Mutating a minibinder against a Tuber AMP-binding enzyme domain

The binder covers a surface made of the target's C-terminal strand, a proline-containing loop near its N-terminus, and a run of strands and loops beside a short helical stretch. The target is an AMP-binding enzyme C-terminal domain-containing protein from Tuber, and the sequence may be just one domain of it. All structures and binding outcomes here come from computation, with nothing measured.

Target sequence: MASPTSTAATPLLPASELEAKHYYHGLPSRPVLVARTGKDTWKLPTGPWAYLRDKELRPVGDHLLKEVWDNHLIAPILNILKSKEVKWTSIDVVRIGFADESVAPVVVWIGVKPDTLSREDGFAVANECKQLLVAKKIHDVEVEIRESIVTRLVKITS

Starting binder, 64 residues: MKEFYAPYADKDFVSFVISYLKKKGKTDEEIQAYLEKLSAEAEKNPGKPIKVFDDGNISSQIVE

Folding the sequences together gives this model.
Amino acid sequence: MASPTSTAATPLLPASELEAKHYYHGLPSRPVLVARTGKDTWKLPTGPWAYLRDKELRPVGDHLLKEVWDNHLIAPILNILKSKEVKWTSIDVVRIGFADESVAPVVVWIGVKPDTLSREDGFAVANECKQLLVAKKIHDVEVEIRESIVTRLVKITS
Amino acid sequence: MKEFYAPYADKDFVSFVISYLKKKGKTDEEIQAYLEKLSAEAEKNPGKPIKVFDDGNISSQIVE
Repeated sequence: MASPTSTAATPLLPASELEAKHYYHGLPSRPVLVARTGKDTWKLPTGPWAYLRDKELRPVGDHLLKEVWDNHLIAPILNILKSKEVKWTSIDVVRIGFADESVAPVVVWIGVKPDTLSREDGFAVANECKQLLVAKKIHDVEVEIRESIVTRLVKITS
Repeated sequence: MKEFYAPYADKDFVSFVISYLKKKGKTDEEIQAYLEKLSAEAEKNPGKPIKVFDDGNISSQIVE
């Protein structure tokens, strides 16, 4: 028996690069993911129906996070971003999930200027923010960081 | 009116706001006025949270 392929090829693109590019498929700008605290493993779709499912944003609605955000979380989060010199552009509390599913998780969604935050530094920042959520007993909210531009005039066609 | 302008806004978040308000039956003029209201609130207190929709979505954005 020939030996197992000890030369198993490294993927043509690293899995993390594929995830960064495709995680937000379906959003208008297709923003690049920098880092996230979710524990699920992202996988490129395979098989006879291999296609990327669309992500979409939804209102938060009822959630415990809304009781503590204004007075207990936003300021410490901003302090983390400042201390790590993150060039953030936006911070949103929003549900982000697949358009074909009825449930979407609540996310603290941080935008940063393109090319200003590495994946490693982004992961550290996101985890520090997650620890603040956990300290307030919020375990079902993840932190996601993506590249984003906030400009004076944003043209949106509908 | 097919185009909306939202000062100081992330494109994906603003697209979501527009889509939600259209689903709620708002006119283009009402949506544009709401986007301008959000931008004005963001300018008052840069980096401070603002409420979006009655259900309390939260956005904070850098204002030049």

The binder's first strand pairs with the target's last, and its first helix lies across target P28, S29, P59 and I156. Each variant is made from the reference, the best design so far, and compared with it. Mutated residues always belong to the binder, and the partners they touch belong to the target.

Variant 1 carries Y5→Q, G47→V and K51→E. In the reference, strand residue Y5 rests on K155, loop residue G47 grazes W88, and K51 in the second strand forms a salt bridge with D70. The variant is a poorer predicted binder. Q5 and V47 make only glancing contacts, and E51 has no steady partner. The pose shifts and binder K2, F4 and A6 lose their backbone hydrogen bonds, so disturbed strand pairing is a likely cause.

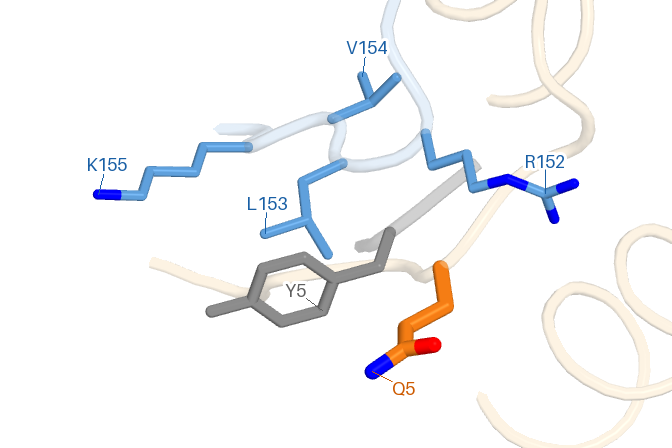
Y5→Q beside target R152 to K155, with the old side chain gray, the new one orange and target residues blue. Throughout, dashed lines are the polar contacts of just the one model drawn; the discussion ignores those that don't recur across predictions.

Variant 2 combines E3→M, at a strand residue salt-bridged to K155, with I58→M, at a loop residue brushing V93. Predicted binding is about the same. M3 still lies against K155, suggesting that the charge pair is dispensable. M58 reaches P59 and V94, but binder F16 loses V94, perhaps an even trade.

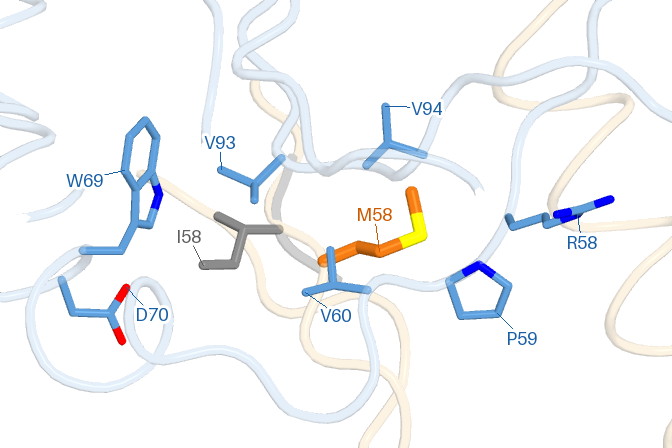
I58→M near target P59, V60, V93 and V94.

Variant 3 alters the first helix with F13→Y, V14→L and K22→R. The old residues touch D92, touch I156 and hydrogen-bond to S158, respectively. This is an equally good predicted binder. Each replacement keeps its partner, as fits such conservative changes.

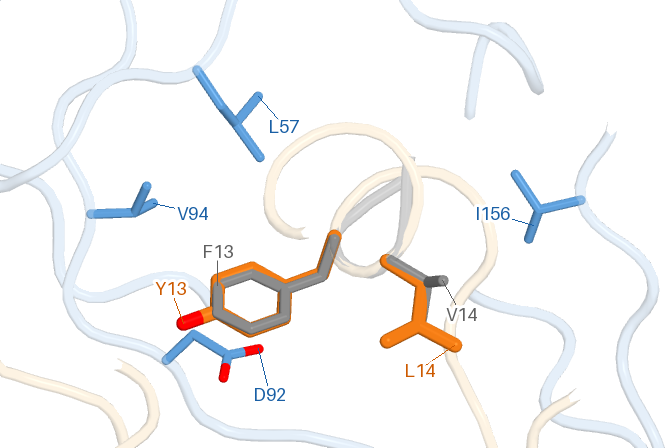
F13→Y and V14→L with target L57, D92, V94 and I156.

In variant 4, K2→I and F13→H accompany F16→D. The K2 backbone bonds to S158, F13 touches D92, and helix residue F16 sits against L57, R58, P59 and V94. The result is a far poorer predicted binder. H13 keeps D92, but D16 turns to L27, S29 and L57, I2 meets I156, and the strand pairing slips out of register. Both the slip and the replacement of a ring by a charge on a largely nonpolar patch could contribute.

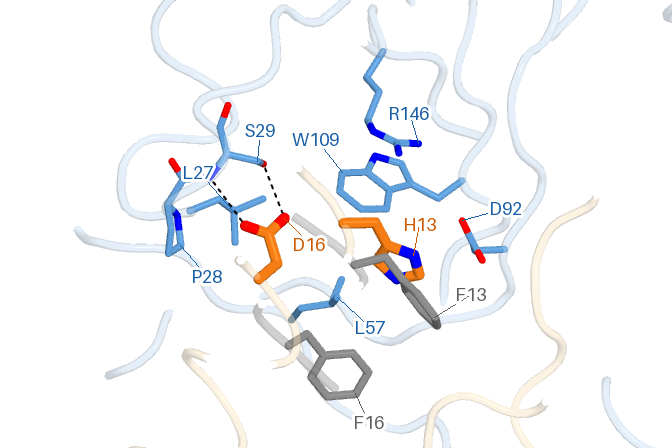
F16→D and F13→H among target L27, S29, L57 and D92.

Variant 5 tries D12→Q, V14→M and K22→L. Helix residue D12 hydrogen-bonds to the backbone and side chain of S29 and touches P31 and W109, while V14 meets I156 and K22 bonds to S158. It comes out a poorer predicted binder. M14 keeps I156, but Q12 retains only the backbone bond to S29, and L22 has no polar group to offer S158. The lost hydrogen bonds may account for the drop.

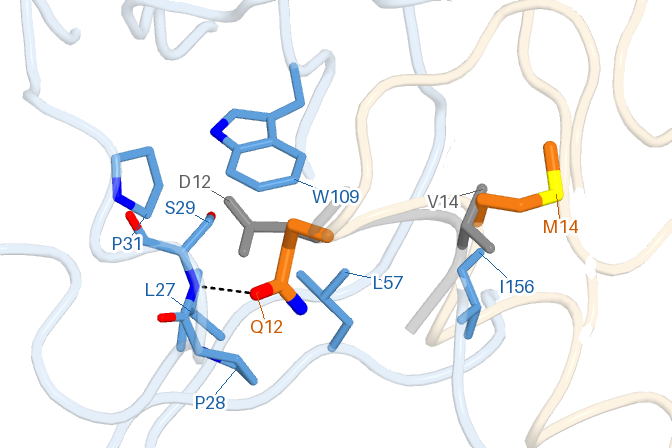
D12→Q and V14→M with target S29, P31, W109 and I156.

Variant 6 brings K11→M, F16→W and Q61→L. Helix residue K11 leans on P28 and I156, F16 covers the L57 patch, and Q61 in the third strand skims W88, T89, S90 and D92. As a predicted binder it is level with the reference. M11 touches P28 and S29, and L61 remains peripheral. W16 keeps the whole patch and bonds to the L57 backbone, so a larger ring seems to fit. Binder K51 loses its salt bridge and Y8 its backbone bonds, with no net cost.

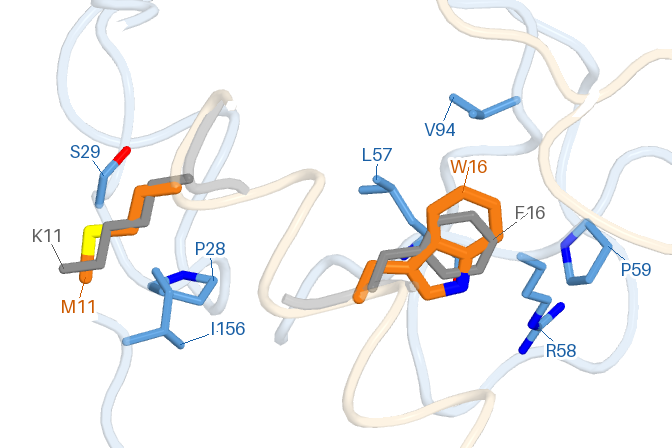
F16→W and K11→M with target P28, S29, L57, P59 and V94.

Variant 7 pairs A6→L, at a strand residue whose backbone bonds to V154, with D12→E, which lengthens the partner of S29. Together they give a poorer predicted binder. E12 keeps its S29 bonds but trades P31 for L27, while L6 loses V154 and only skims L153. Extra bulk at either position may displace the neighboring backbone.

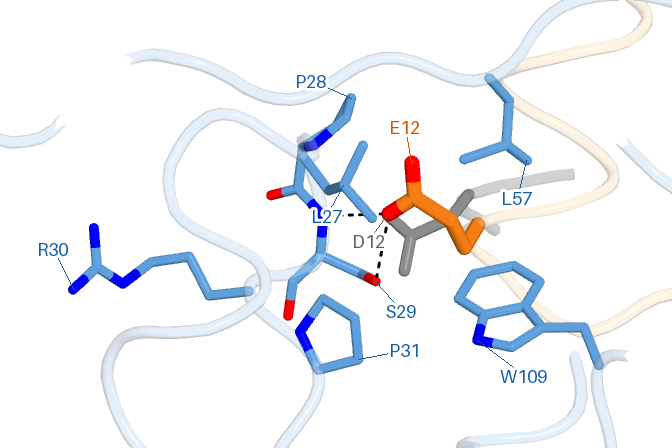
D12→E beside target L27 to P31 and W109.

Variant 8 puts D12→E and F16→D together with Y20→W, changing the helix residues that meet S29, the L57 patch and P59, respectively. This one is a far poorer predicted binder. Its placement on the target is too uncertain to read contacts from. Losing the F16 ring is a plausible factor, as in variant 4.

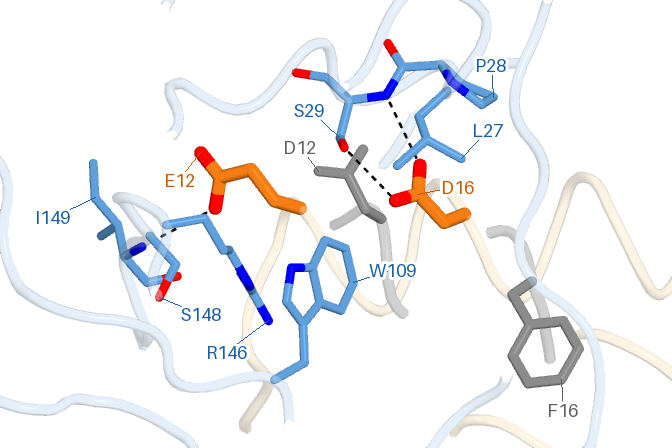
D12→E and F16→D with target L27, P28, S29, W109 and R146.

Variant 9 makes K11→I, where lysine touches P28 and I156, and Q61→V, where glutamine skims the strand around S90. It is neither a better nor a poorer predicted binder. I11 keeps I156 and V61 just reaches T89. Position 11 apparently does not need its charge.

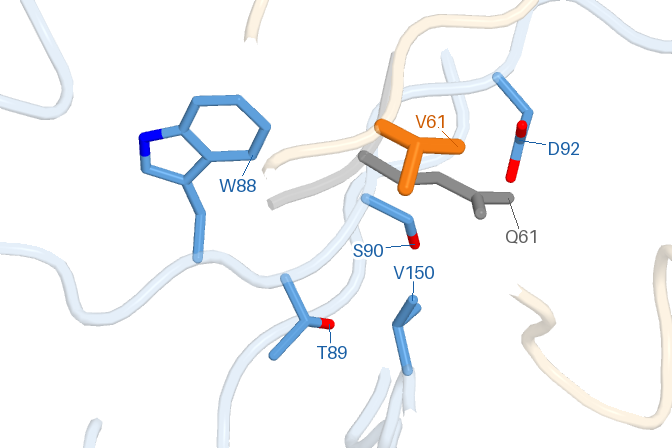
Q61→V near target W88, T89, S90 and D92.

Variant 10 contains D10→K, F16→I and K51→Q. Loop residue D10 forms a salt bridge with R146 and a hydrogen bond with S148, F16 covers its patch, and K51 pairs with D70. A far poorer predicted binder results. K10 leaves R146 for S90 and D92, I16 reaches only L57 and R58, and Q51 has no lasting contact. Reversing the charge next to an arginine and shrinking position 16 are both likely costs.

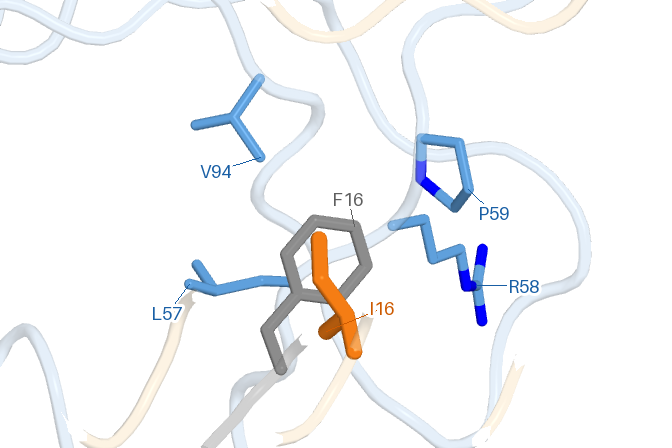
F16→I against target L57, R58, P59 and V94.

Variant 11 replaces two helix rings through F13→L and F16→V, the first lying by D92 and the second spanning L57, R58, P59 and V94. The pair makes a poorer predicted binder. L13 keeps D92 and adds W109, whereas V16 touches only L57. Valine is probably too short to span the patch.

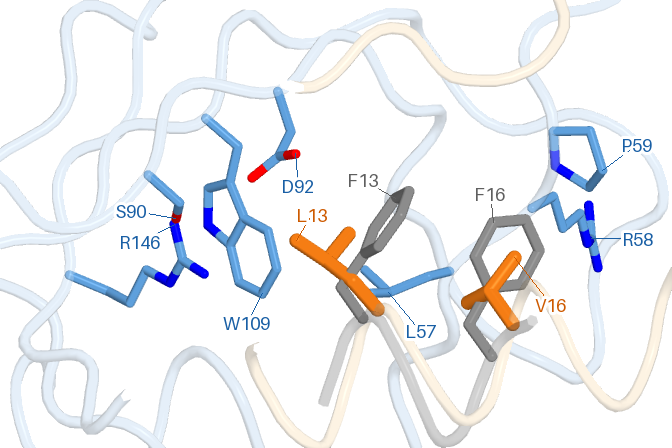
F16→V and F13→L with target L57, P59, D92 and W109.

Variant 12 joins D12→Q, at the S29 contact, with N57→W, at a loop residue lightly touching P59, V60 and G61. It is a poorer predicted binder than the reference. Q12 holds S29 but leaves P31. W57 settles against L57, D92 and V94, while binder F13 loses D92 and F16 loses V94. The tryptophan may compete with the helix for the same surface.

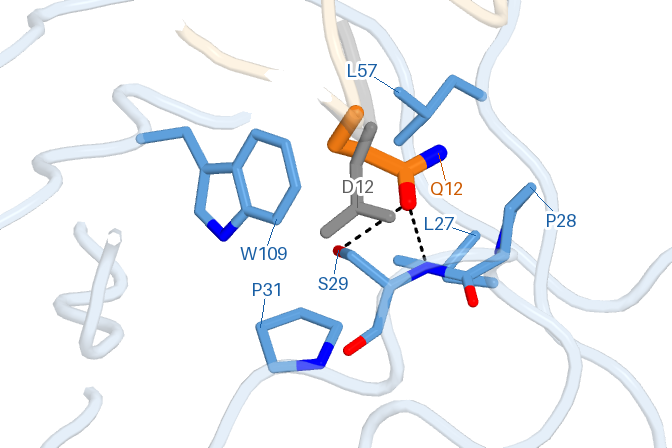
D12→Q with target L27, P28, S29, L57 and W109.

Variant 13 introduces P7→F, K11→I and S60→L. Loop residue P7 grazes T151, R152 and L153, K11 touches P28 and I156, and S60 in the third strand brushes I91 and D92. The variant is a better predicted binder and becomes the reference, with all three mutations carried forward. F7 lies against R152 and L153, I11 meets V154 and I156, and L60 still makes only light contact. Binder F53 gains P59, and the K51 salt bridge disappears. Added nonpolar contact probably helps, though no single mutation can be credited.

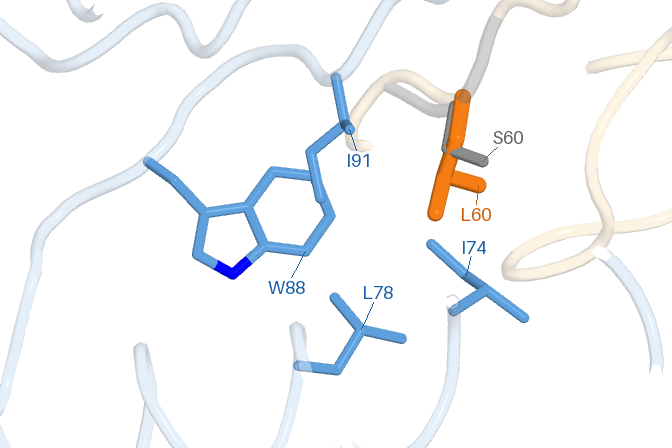
S60→L near target I74, L78, W88 and I91.

Variant 14 adds Q61→R and E64→Q. Q61 only skims W88, T89, S90 and D92, and the terminal E64 has no steady partner. The outcome is a better predicted binder, so this becomes the reference and both mutations stay. R61 forms a salt bridge with D92, which the neutral leucine and valine tried earlier cannot do. Q64 hydrogen-bonds to W88 and pairs its backbone with T89. Together they appear to secure the binder's C-terminal end.

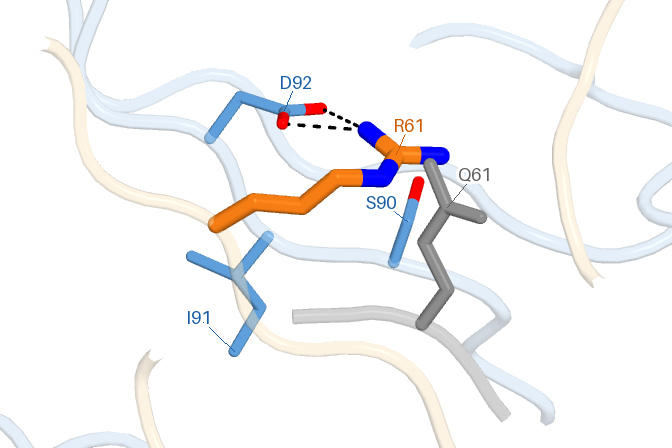
Q61→R with target S90, I91 and D92, the old binder laid onto the new pose.

Variant 15 has D12→F and P49→L. D12 bonds to S29 and touches P31, and loop residue P49 rests on I74. These changes yield a far poorer predicted binder. L49 keeps I74. F12 touches P28, S29, P31 and W109 but loses the hydrogen bonds, suggesting that nonpolar bulk cannot replace them, although losing the proline may also matter.

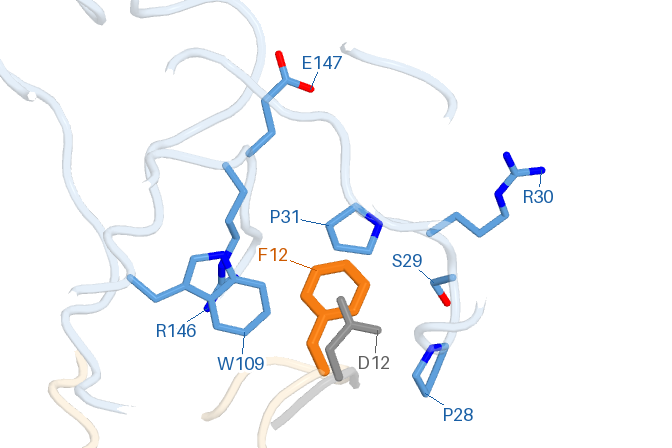
D12→F beside target P28, S29, P31 and W109.

Variant 16 combines A6→E, at the backbone link to V154, with F16→L on the L57 patch. Relative to the reference, it is a poorer predicted binder. L16 keeps L57, R58 and P59 but misses V94. Binder Y5 takes over the V154 bond from position 6, and K2 and F4 lose theirs. A slipped strand and a smaller side chain at 16 both fit the decline.

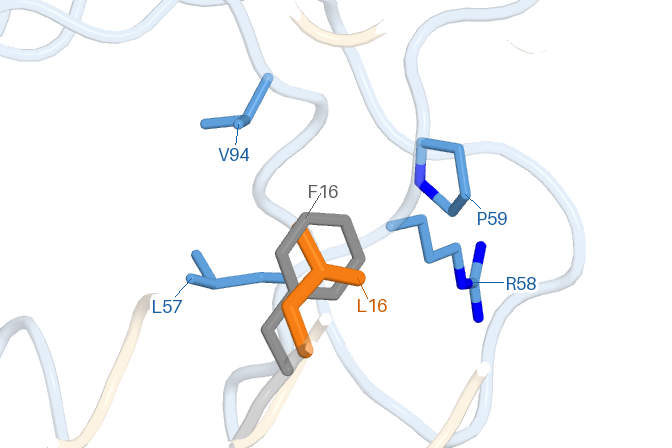
F16→L against target L57, R58, P59 and V94.

Variant 17 makes K2→F and F53→M. The K2 backbone pairs with S158, and loop residue F53 lies on P59. It proves a far poorer predicted binder. F2 merely grazes I156, M53 has no steady partner, and binder I58 loses its backbone bond to V60. The interface seems to loosen in both regions.

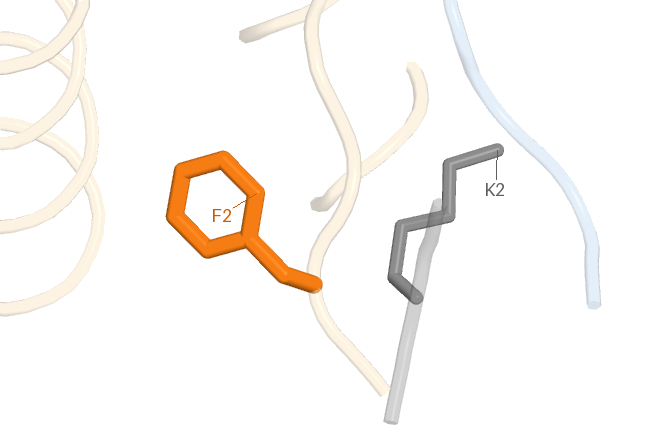
K2→F with the old binder laid onto the new pose and no target residue near enough to draw.

The best design is variant 14, carrying P7→F, K11→I, S60→L, Q61→R and E64→Q. It is a far better predicted binder than the start, and its interface is modelled with confidence. Here the binder's C-terminal stretch also pairs with the target, through backbone bonds from I58, L60, I62 and Q64, and L60 now sits against target W69 and V93.

Final binder: MKEFYAFYADIDFVSFVISYLKKKGKTDEEIQAYLEKLSAEAEKNPGKPIKVFDDGNISLRIVQ

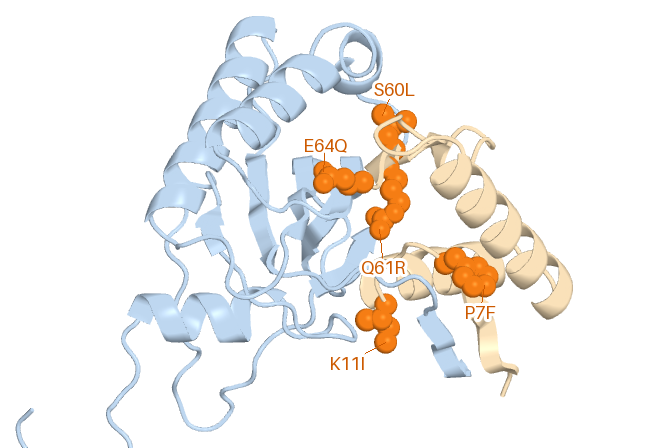
The final complex, target pale blue and binder pale orange, with side chains that differ from the start as orange spheres.

On this target, the predictions favor backbone pairing at both ends of the binder, one along target T151 to S158 and the other along T89 to V93 and at V60 and G61. Between them, they favor an aromatic residue at binder position 16 to span L57, P59 and V94, a short aspartate at 12 for S29, and an acid at 10 facing R146. The improved designs add nonpolar side chains at 7, 11 and 60, then arginine at 61 for D92 and glutamine at 64 for W88. Positions 3, 13 and 14 tolerate some change, and the salt bridge from 51 appears optional.

The predictions disfavor aliphatic or acidic residues at 16, longer or bulkier ones at 12, a positive charge at 10, and replacements at 2, 5 or 6 that unsettle the first strand. Since every variant changes several residues at once, these preferences are inferences, firmest at 12 and 16, where the pattern recurs.